# Fitting a minibinder to a phage integrase SAM-like domain

The surface this binder covers is mostly helical, with a short loop and a mix of charged, polar and aromatic side chains. It belongs to a phage integrase SAM-like domain-containing protein from Parabacteroides.

Target sequence: MDEKDLVEGIREYISLLQKEGRYSSAKSYQDAMNSFIRYSGTDRIPYTYINKDTLRRYEAYLLEKGCMRNTVSTYIRRLRCIY

Starting minibinder, 94 residues: NTEEFVFTPDNEKELLRRIKRAVEDGNSVIITVSEGDLDRAMVIIYTVGIFANEKGLRATVTLTVDGASVTLTTDEMINVDSMEHLERIRAAQQ

A model of the two together, with the target as the first chain:
Amino acid sequence: MDEKDLVEGIREYISLLQKEGRYSSAKSYQDAMNSFIRYSGTDRIPYTYINKDTLRRYEAYLLEKGCMRNTVSTYIRRLRCIY
Amino acid sequence: NTEEFVFTPDNEKELLRRIKRAVEDGNSVIITVSEGDLDRAMVIIYTVGIFANEKGLRATVTLTVDGASVTLTTDEMINVDSMEHLERIRAAQQ
């Protein structure tokens, strides 16, 4: 059984949104994806890496760097929709 | 040639049509926008990038925000975080 990584999953969903003409939504997912890639330092992220603890650490990281709380909430929601 | 545009929320649909035409004609594009309208302008740029890519066109768009400019290729309009590019340009100007 093959297991996709998170970035592949997000890119596939972005492609679907683009085909549906939902460009604002597609860009929102892409921004969230890029932010998480920057945090993790890699664009190969197994789905098994994502859990409550990982997302809590990511959230703390974003707040420590001074990201607006609304931005943090959006990025977390977008990641939760994929995994 | 270079075609220059000012983005406002009132001209969003017309602006998209004109930019698509400029890209089809092989012209470079400059978009000036205020910081308060940036998020909407970035969606337009993303849409133009998708349009150009589907047609196999190589587009170049310069986004000017409050005196800071970044030039984006088709690939950058679609695949990289344009806000991060702007942040890097502003940081480098300091």

Every structure and binding effect described here is a computed prediction, not a measurement. Mutations are always in the binder, and each design is built on and compared with the best one so far, called the reference.

## Thr47Ile, Ile50Val and Met83Phe

The starting binder has no reliable pose, so the old residues have no contacts to report. Are Thr47Ile, Ile50Val and Met83Phe expected to enhance or reduce affinity?

They are expected to enhance it greatly, and this design becomes the reference. Ile47 rests on target Tyr23, Val50 on target Gln18 and Tyr23, and Phe83 on target Lys65, Gly66 and Cys67. Nonpolar packing at two separate patches plausibly anchors the binder, though the credit cannot be divided.

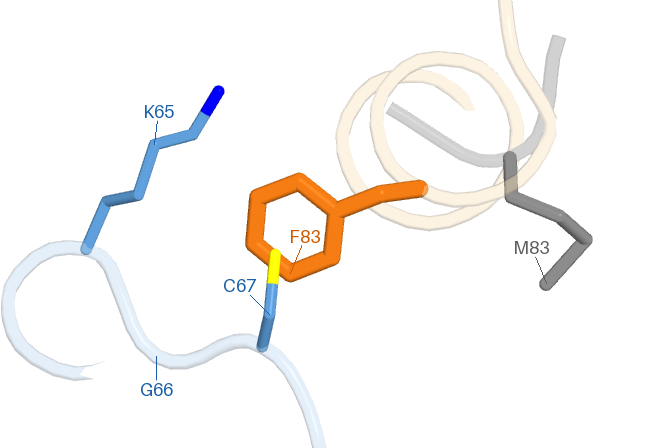
Met83Phe beside target Lys65, Gly66 and Cys67, with the old side chain gray, the new one orange and target residues blue. In every panel, a dashed line is a polar contact in that particular model; the description keeps to bonds found in a majority of the models.

## Glu54Asp, Ile78Arg and Val80Ala

Glu54 has no steady partner, Ile78 packs on target Gln30 and makes a backbone hydrogen bond with target Asn34, and Val80 grazes target Asp31 and Asn34. Would you keep this variant or drop it?

Drop it; predicted binding suffers badly, and no convincing pose remains. Arginine may be too long and polar to replace isoleucine, but any of the three could contribute.

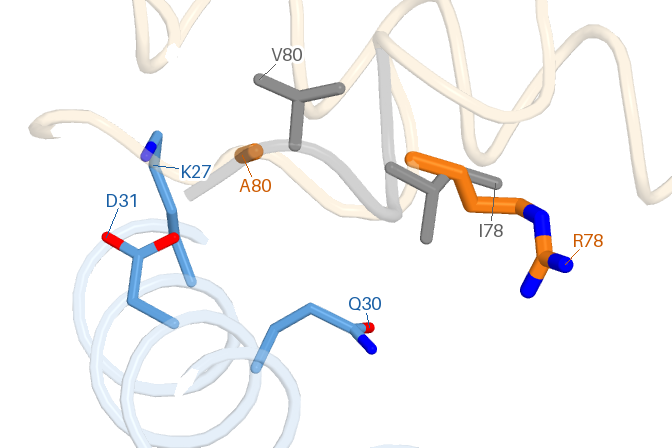
Val80Ala and Ile78Arg near target Lys27, Gln30 and Asp31.

## Ser82Lys

Ser82 hydrogen-bonds to target Lys27 and Asp31. Would lysine tighten or loosen the grip?

It is predicted to loosen it sharply, leaving the pose uncertain. In this setting, a long, charged side chain may be unable to replace serine's short-range bonds.

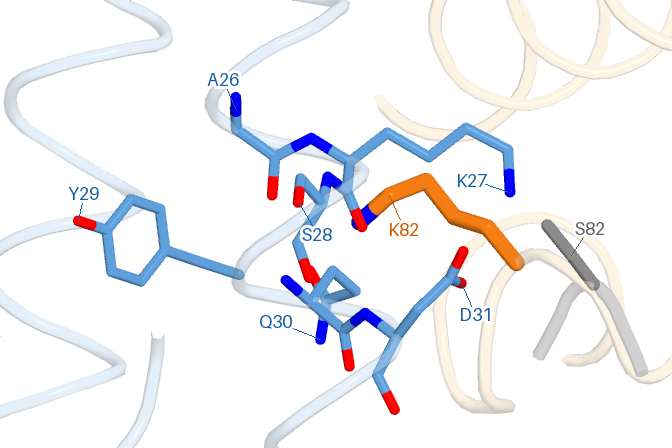
Ser82Lys beside the target stretch from Ala26 to Asp31.

## Met42Leu

Met42 only brushes target Lys27. Is a colleague right that Met42Leu binds more poorly than the reference?

No, it is predicted to bind more strongly and becomes the reference. Leu42 also just brushes Lys27, so its own contact does not explain the gain. Elsewhere, Val80 gains a backbone hydrogen bond with target Lys27, Ser82 loses its bond to target Asp31, and Asp81 sits close to that like-charged residue. The benefit may be indirect.

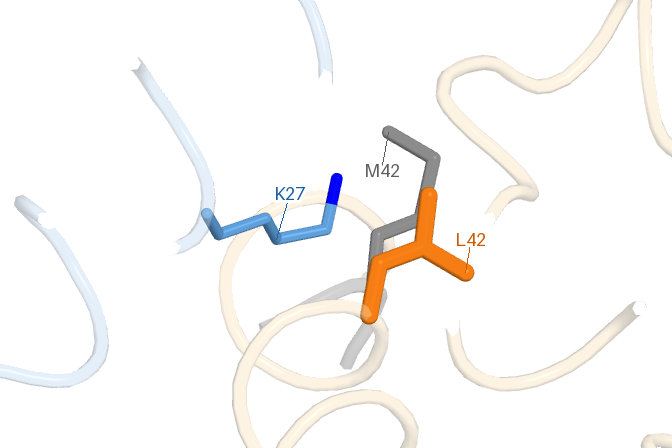
Met42Leu next to target Lys27.

## Asn11Asp, Leu42Ser and Tyr46Phe

Asn11 has no steady contact, and Leu42 grazes target Lys27. Tyr46 hydrogen-bonds to target Gln18 and Gln30 while packing on target Tyr23, Ala26, Lys27 and Gln30. What is the net effect of changing all three?

A large predicted loss, with no reliable pose. Phenylalanine lacks the hydroxyl that lets tyrosine bond to glutamines, making it a suspect, although serine also removes nonpolar bulk.

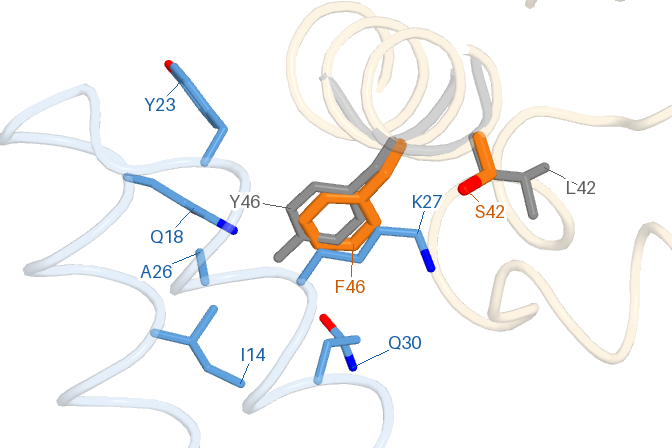
Tyr46Phe and Leu42Ser near target Gln18, Tyr23, Lys27 and Gln30.

## Ser82Lys with Leu42 in place

In the current reference, Ser82 has no steady target contact. Is Ser82Lys expected to raise or lower affinity here?

It is expected to lower it steeply, and the pose is again uncertain. Lost serine bonds cannot explain this result, so they are at most part of the earlier story.

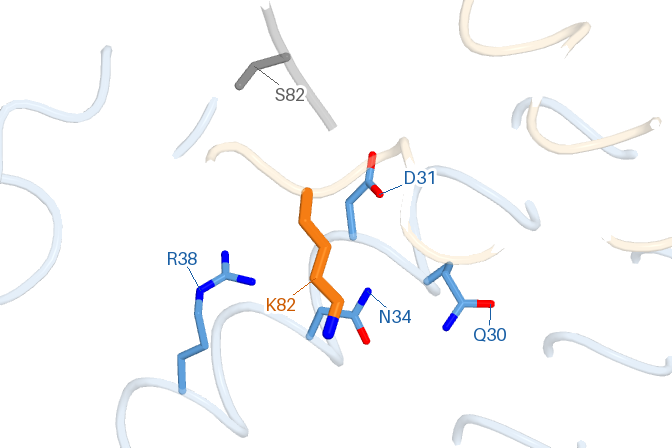
Ser82Lys near target Gln30, Asp31, Asn34 and Arg38.

## Lys20Arg, Val80Thr and Ser82Lys

Neither Lys20 nor Ser82 holds the target, while Val80 makes a backbone hydrogen bond with target Lys27. Keep this combination or drop it?

Keep it; predicted binding improves, and it becomes the reference. Arg20 has no steady contact, and Thr80 lightly touches target Asp31 and Asn34. Lys82 makes backbone hydrogen bonds with target Asp31 and Tyr75. Ile78 and Asn79 gain backbone bonds with target Asn34, and Asp81 packs on target Ser35, losing its like-charge encounter with Asp31.

Lysine at 82 evidently depends on its company. Nearby Thr80 may let the segment settle differently, but it is not tested apart from Arg20.

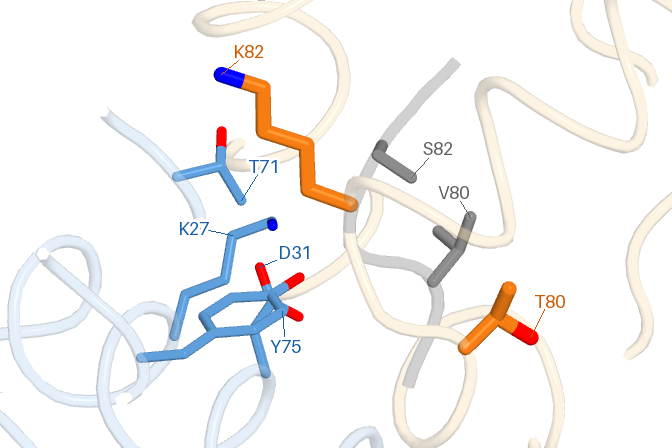
Ser82Lys and Val80Thr near target Lys27, Asp31, Thr71 and Tyr75.

## Arg40Gln, Asn53Gln and Ile78Met

Arg40 grazes target Ser24, Asn53 has no steady partner, and Ile78 packs on target Gln30 and bonds to target Asn34 through the backbone. Does the grip tighten or loosen?

It loosens considerably in the prediction. Neither new glutamine holds the target, and Met78 only skims target Gln18 and Gln30. Asn79 gains hydrogen bonds, but Asp81 loses packing on target Ser35 and Tyr75. Poorer packing at 78 may unsettle its neighbors.

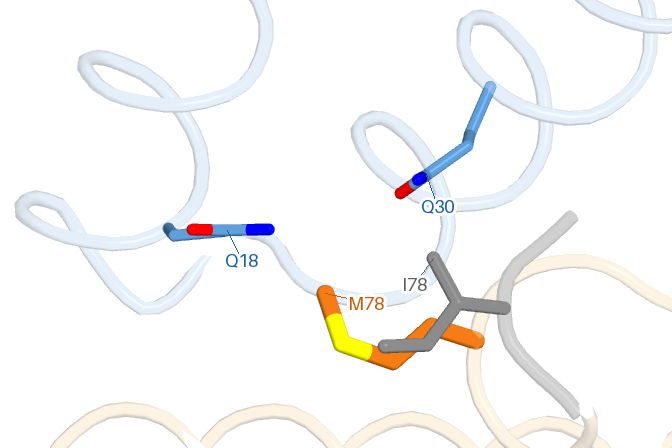
Ile78Met near target Gln18 and Gln30.

## Asp25Asn, Asp75Thr and Ile78Met

The binder's Asp25 and Asp75 have no steady contacts, while Ile78 rests on target Gln30. Is a colleague right to expect weaker binding?

Yes, it is predicted to be much weaker. Asn25 and Thr75 find no partners, Met78 hardly reaches target Gln30, and Asp81 loses the same packing. The recurring pattern casts suspicion on methionine without isolating it.

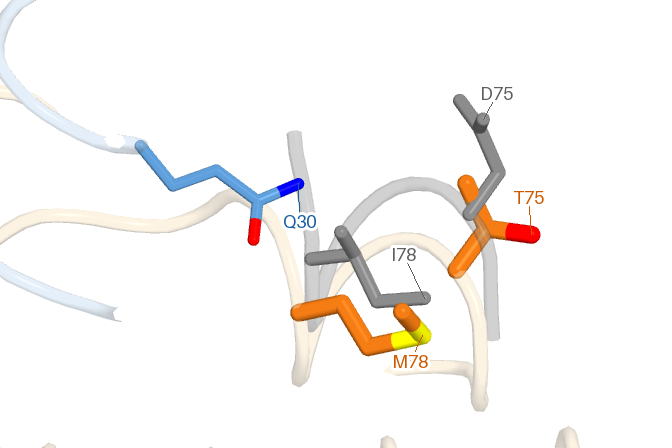
Ile78Met and Asp75Thr, with target Gln30.

## Asp81Glu

Asp81 packs on target Asp31, Ser35 and Tyr75, forms a salt bridge with target Arg38 and hydrogen-bonds to Tyr75. What is the net effect of lengthening it to glutamate?

A large computed loss in binding. Glu81 keeps the salt bridge and hydrogen bond but packs only on Asp31, while Ile78 and Lys82 lose their backbone bonds to the target. The extra methylene probably displaces this closely fitted segment, so charge alone is not enough.

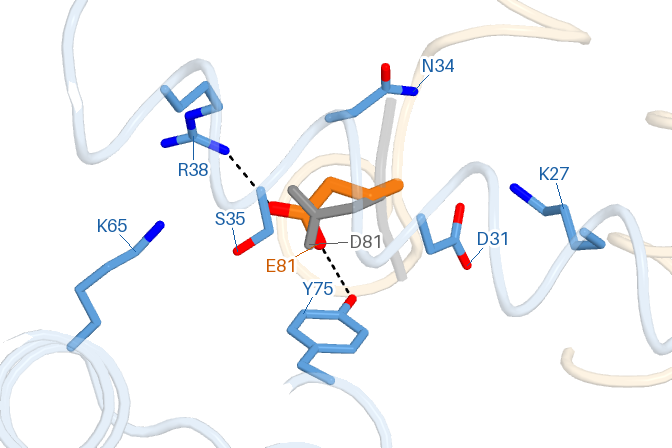
Asp81Glu among target Asp31, Ser35, Arg38 and Tyr75.

## Val33Ala, Ile78Met and Leu86Lys

Val33 and Leu86 make no steady target contact, and Ile78 lies against target Gln30. Should these mutations enhance or reduce affinity?

They are expected to reduce it greatly. Ala33 has no partner, Lys86 grazes target Met68, and Met78 just brushes target Gln30. Asp81 again loses packing, which suggests a shared cause at 78.

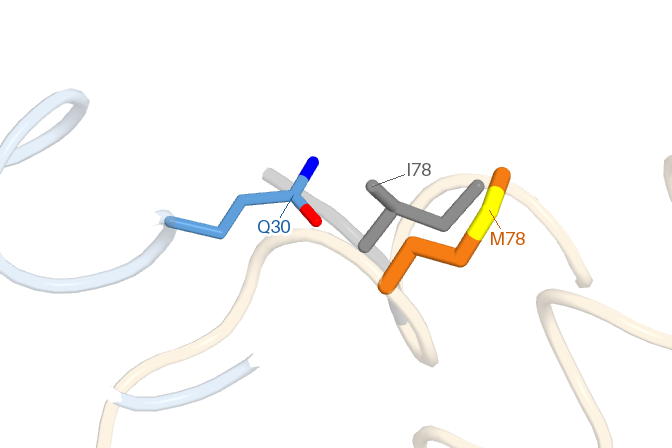
Ile78Met beside target Gln30.

## Arg40Asp, Asn79Glu and Phe83Met

Arg40 grazes target Ser24, and Asn79 makes a backbone bond with target Asn34. Phe83 covers target Lys65, Gly66 and Cys67 and makes a backbone bond with target Tyr75. Is this variant one to keep?

Drop it; predicted binding falls sharply, with no dependable pose. Methionine may cover the target loop less well than a flat ring, though the two new negative charges could also matter.

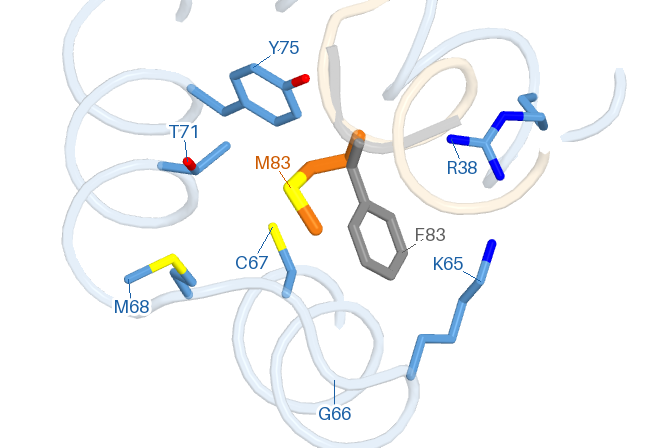
Phe83Met near target Lys65, Gly66, Cys67 and Tyr75.

## Arg40Lys, Glu54Ser and Glu84Asp

Arg40 brushes target Ser24, Glu54 has no steady partner, and Glu84 both packs on and forms a salt bridge with target Arg38. Will the hold be tighter or looser?

Much looser, the prediction says. Lys40 and Ser54 make no steady contacts, and Asp84 keeps the salt bridge but not the packing. Lys82 and Phe83 lose their backbone bonds with target Tyr75. The shorter acid may pull its helix out of position, although it is not tested alone.

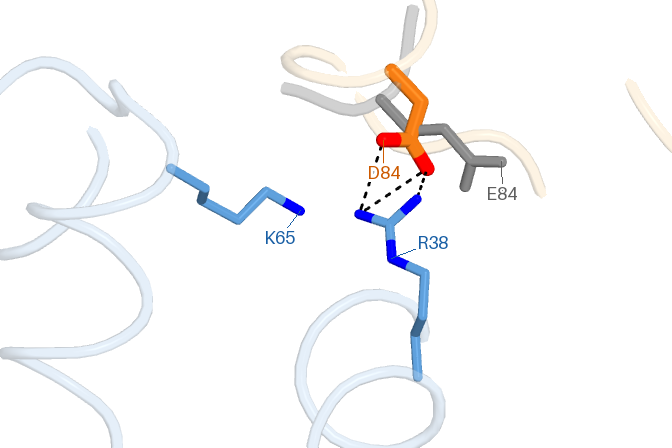
Glu84Asp near target Arg38 and Lys65.

## Asn53Glu, Phe83Asn and Glu84Phe

Asn53 has no steady contact, Phe83 covers target Lys65 through Cys67, and Glu84 pairs with target Arg38. A colleague expects poorer binding; do you agree?

The prediction backs your colleague, with a large loss and no trustworthy pose. Removing both the ring at 83 and the charge at 84 plausibly costs two neighboring anchors.

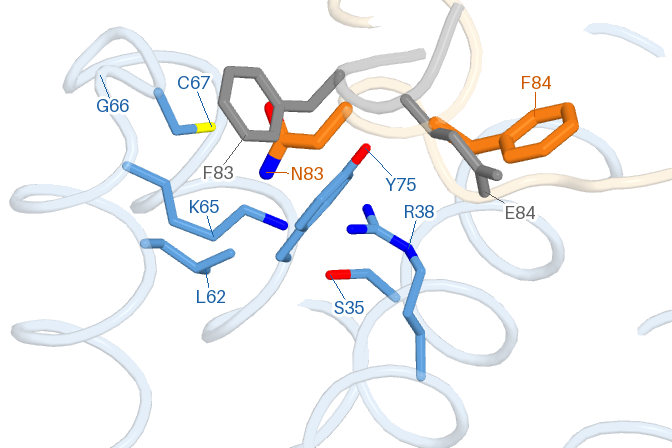
Phe83Asn and Glu84Phe near target Arg38, Lys65, Gly66 and Cys67.

## Glu54Asp

Glu54 has no steady contact with the target. What is the net effect of shortening it to aspartate?

A large predicted loss. The binder adopts a different pose, where Asp54 packs on target Arg57 and forms a salt bridge with it. The contacts do not explain the switch, though aspartate generally suits helices less well than glutamate.

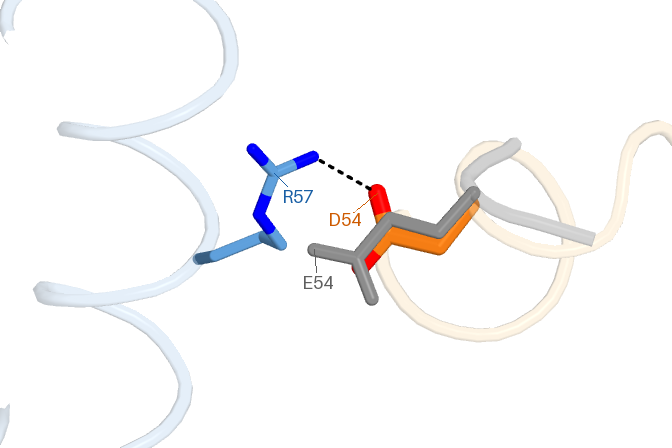
Glu54Asp with target Arg57.

## Ile78Met

Ile78 packs on target Gln30 and makes a backbone bond with target Asn34. Is methionine by itself expected to enhance or reduce affinity?

It is expected to reduce it substantially. Met78 only grazes both residues, and a new hydrogen bond from Asn79 to target Gln30 does not compensate. Isoleucine's compact, branched shape seems to fit better than a flexible chain.

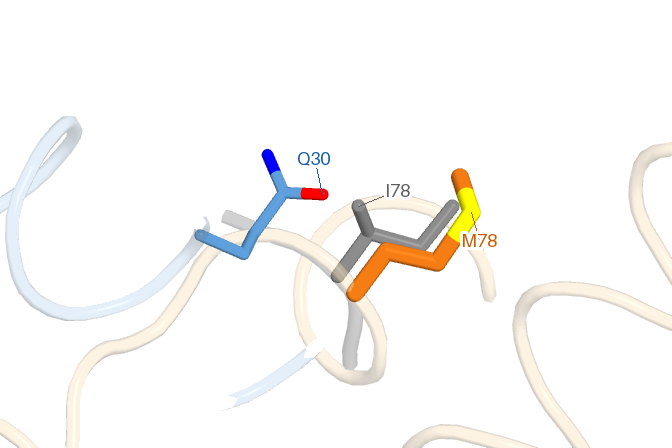
Ile78Met against target Gln30.

## Ile78Thr

Threonine shares the branching of Ile78, which rests on target Gln30, but is smaller and polar. Keep it or drop it?

Drop it; modelled binding is far weaker. Thr78 makes only glancing contact with target Gln30 and Asn34, and Lys82 loses its backbone bond with target Asp31. The site appears to need nonpolar bulk as well as branching.

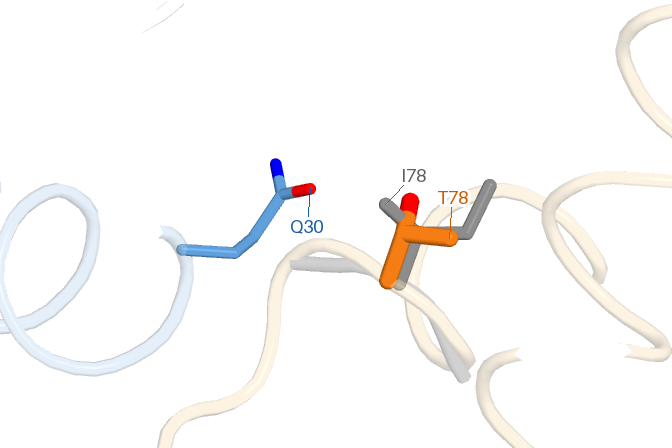
Ile78Thr beside target Gln30.

## Tyr46Phe, Asn79Tyr and Phe83Tyr

Tyr46 bonds to target Gln18 and Gln30, Asn79 to target Asn34, and Phe83 packs on target Lys65 through Cys67. Would these aromatic swaps tighten or loosen the grip?

They are predicted to loosen it severely, leaving no credible pose. The missing hydroxyl at 46 or crowding at 79 or 83 could be responsible.

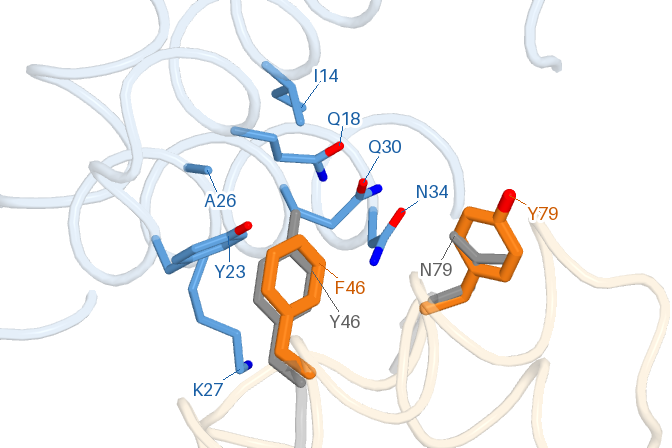
Tyr46Phe and Asn79Tyr near target Gln18, Gln30 and Asn34.

## Tyr46Phe, Asp81Leu and Phe83Met

Tyr46 bridges target Gln18 and Gln30, Asp81 pairs with target Arg38 and Tyr75, and Phe83 lies on target Lys65 through Cys67. Is a colleague correct that this variant binds more poorly?

Yes, far more poorly by prediction, and its pose is unresolved. Losing a hydroxyl, a charge and a ring probably weakens several anchors at once.

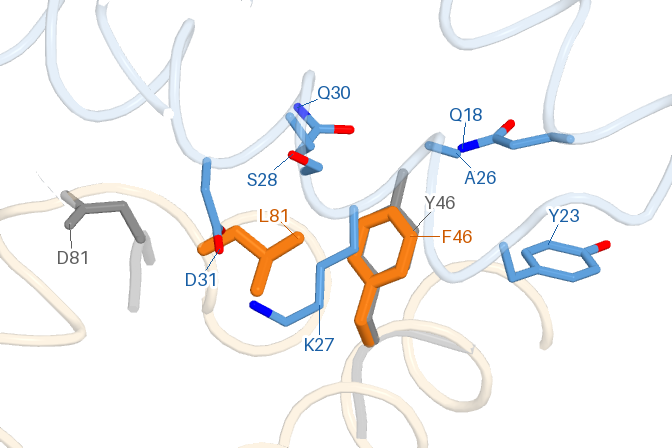
Asp81Leu and Tyr46Phe near target Gln18, Lys27, Gln30 and Asp31.

## What this target wants from a binder

The best design carries Thr47Ile, Ile50Val, Met83Phe, Met42Leu, Lys20Arg, Val80Thr and Ser82Lys. It has a confident modelled interface and is predicted to bind far better than the start.

Final sequence: NTEEFVFTPDNEKELLRRIRRAVEDGNSVIITVSEGDLDRALVIIYIVGVFANEKGLRATVTLTVDGASVTLTTDEMINTDKFEHLERIRAAQQ

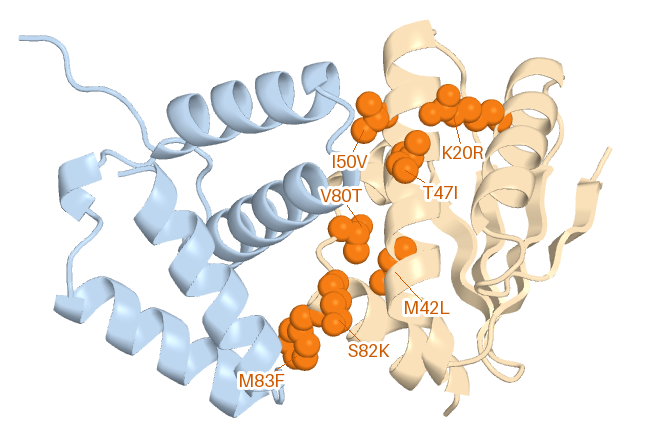
The final complex, with the target pale blue, the binder pale orange and side chains that differ from the start as orange spheres.

Along the binder's second helix, the predictions favor nonpolar Val43, Ile47 and Val50 against target Ser24 and Lys27, Tyr23, and Gln18, respectively. Between them, Tyr46 bonds to target Gln18 and Gln30. Every design lacking its hydroxyl fares badly, though always alongside other mutations.

From 78 to 87, they favor a close fit: branched, nonpolar Ile78 on target Gln30, a short acid at 81 by target Arg38 and Tyr75, and a phenyl ring at 83 on target Lys65 through Cys67. Glu84 and Glu87 add salt bridges to target Arg38, and Glu87 also reaches target Lys65. Backbone hydrogen bonds at 78, 79, 82 and 83 tie this stretch down.

The predictions argue against methionine or threonine at 78, glutamate at 81, aspartate at 54, and lysine at 82 without its accompanying mutations. On this surface, even a swap that preserves charge can carry a large predicted cost.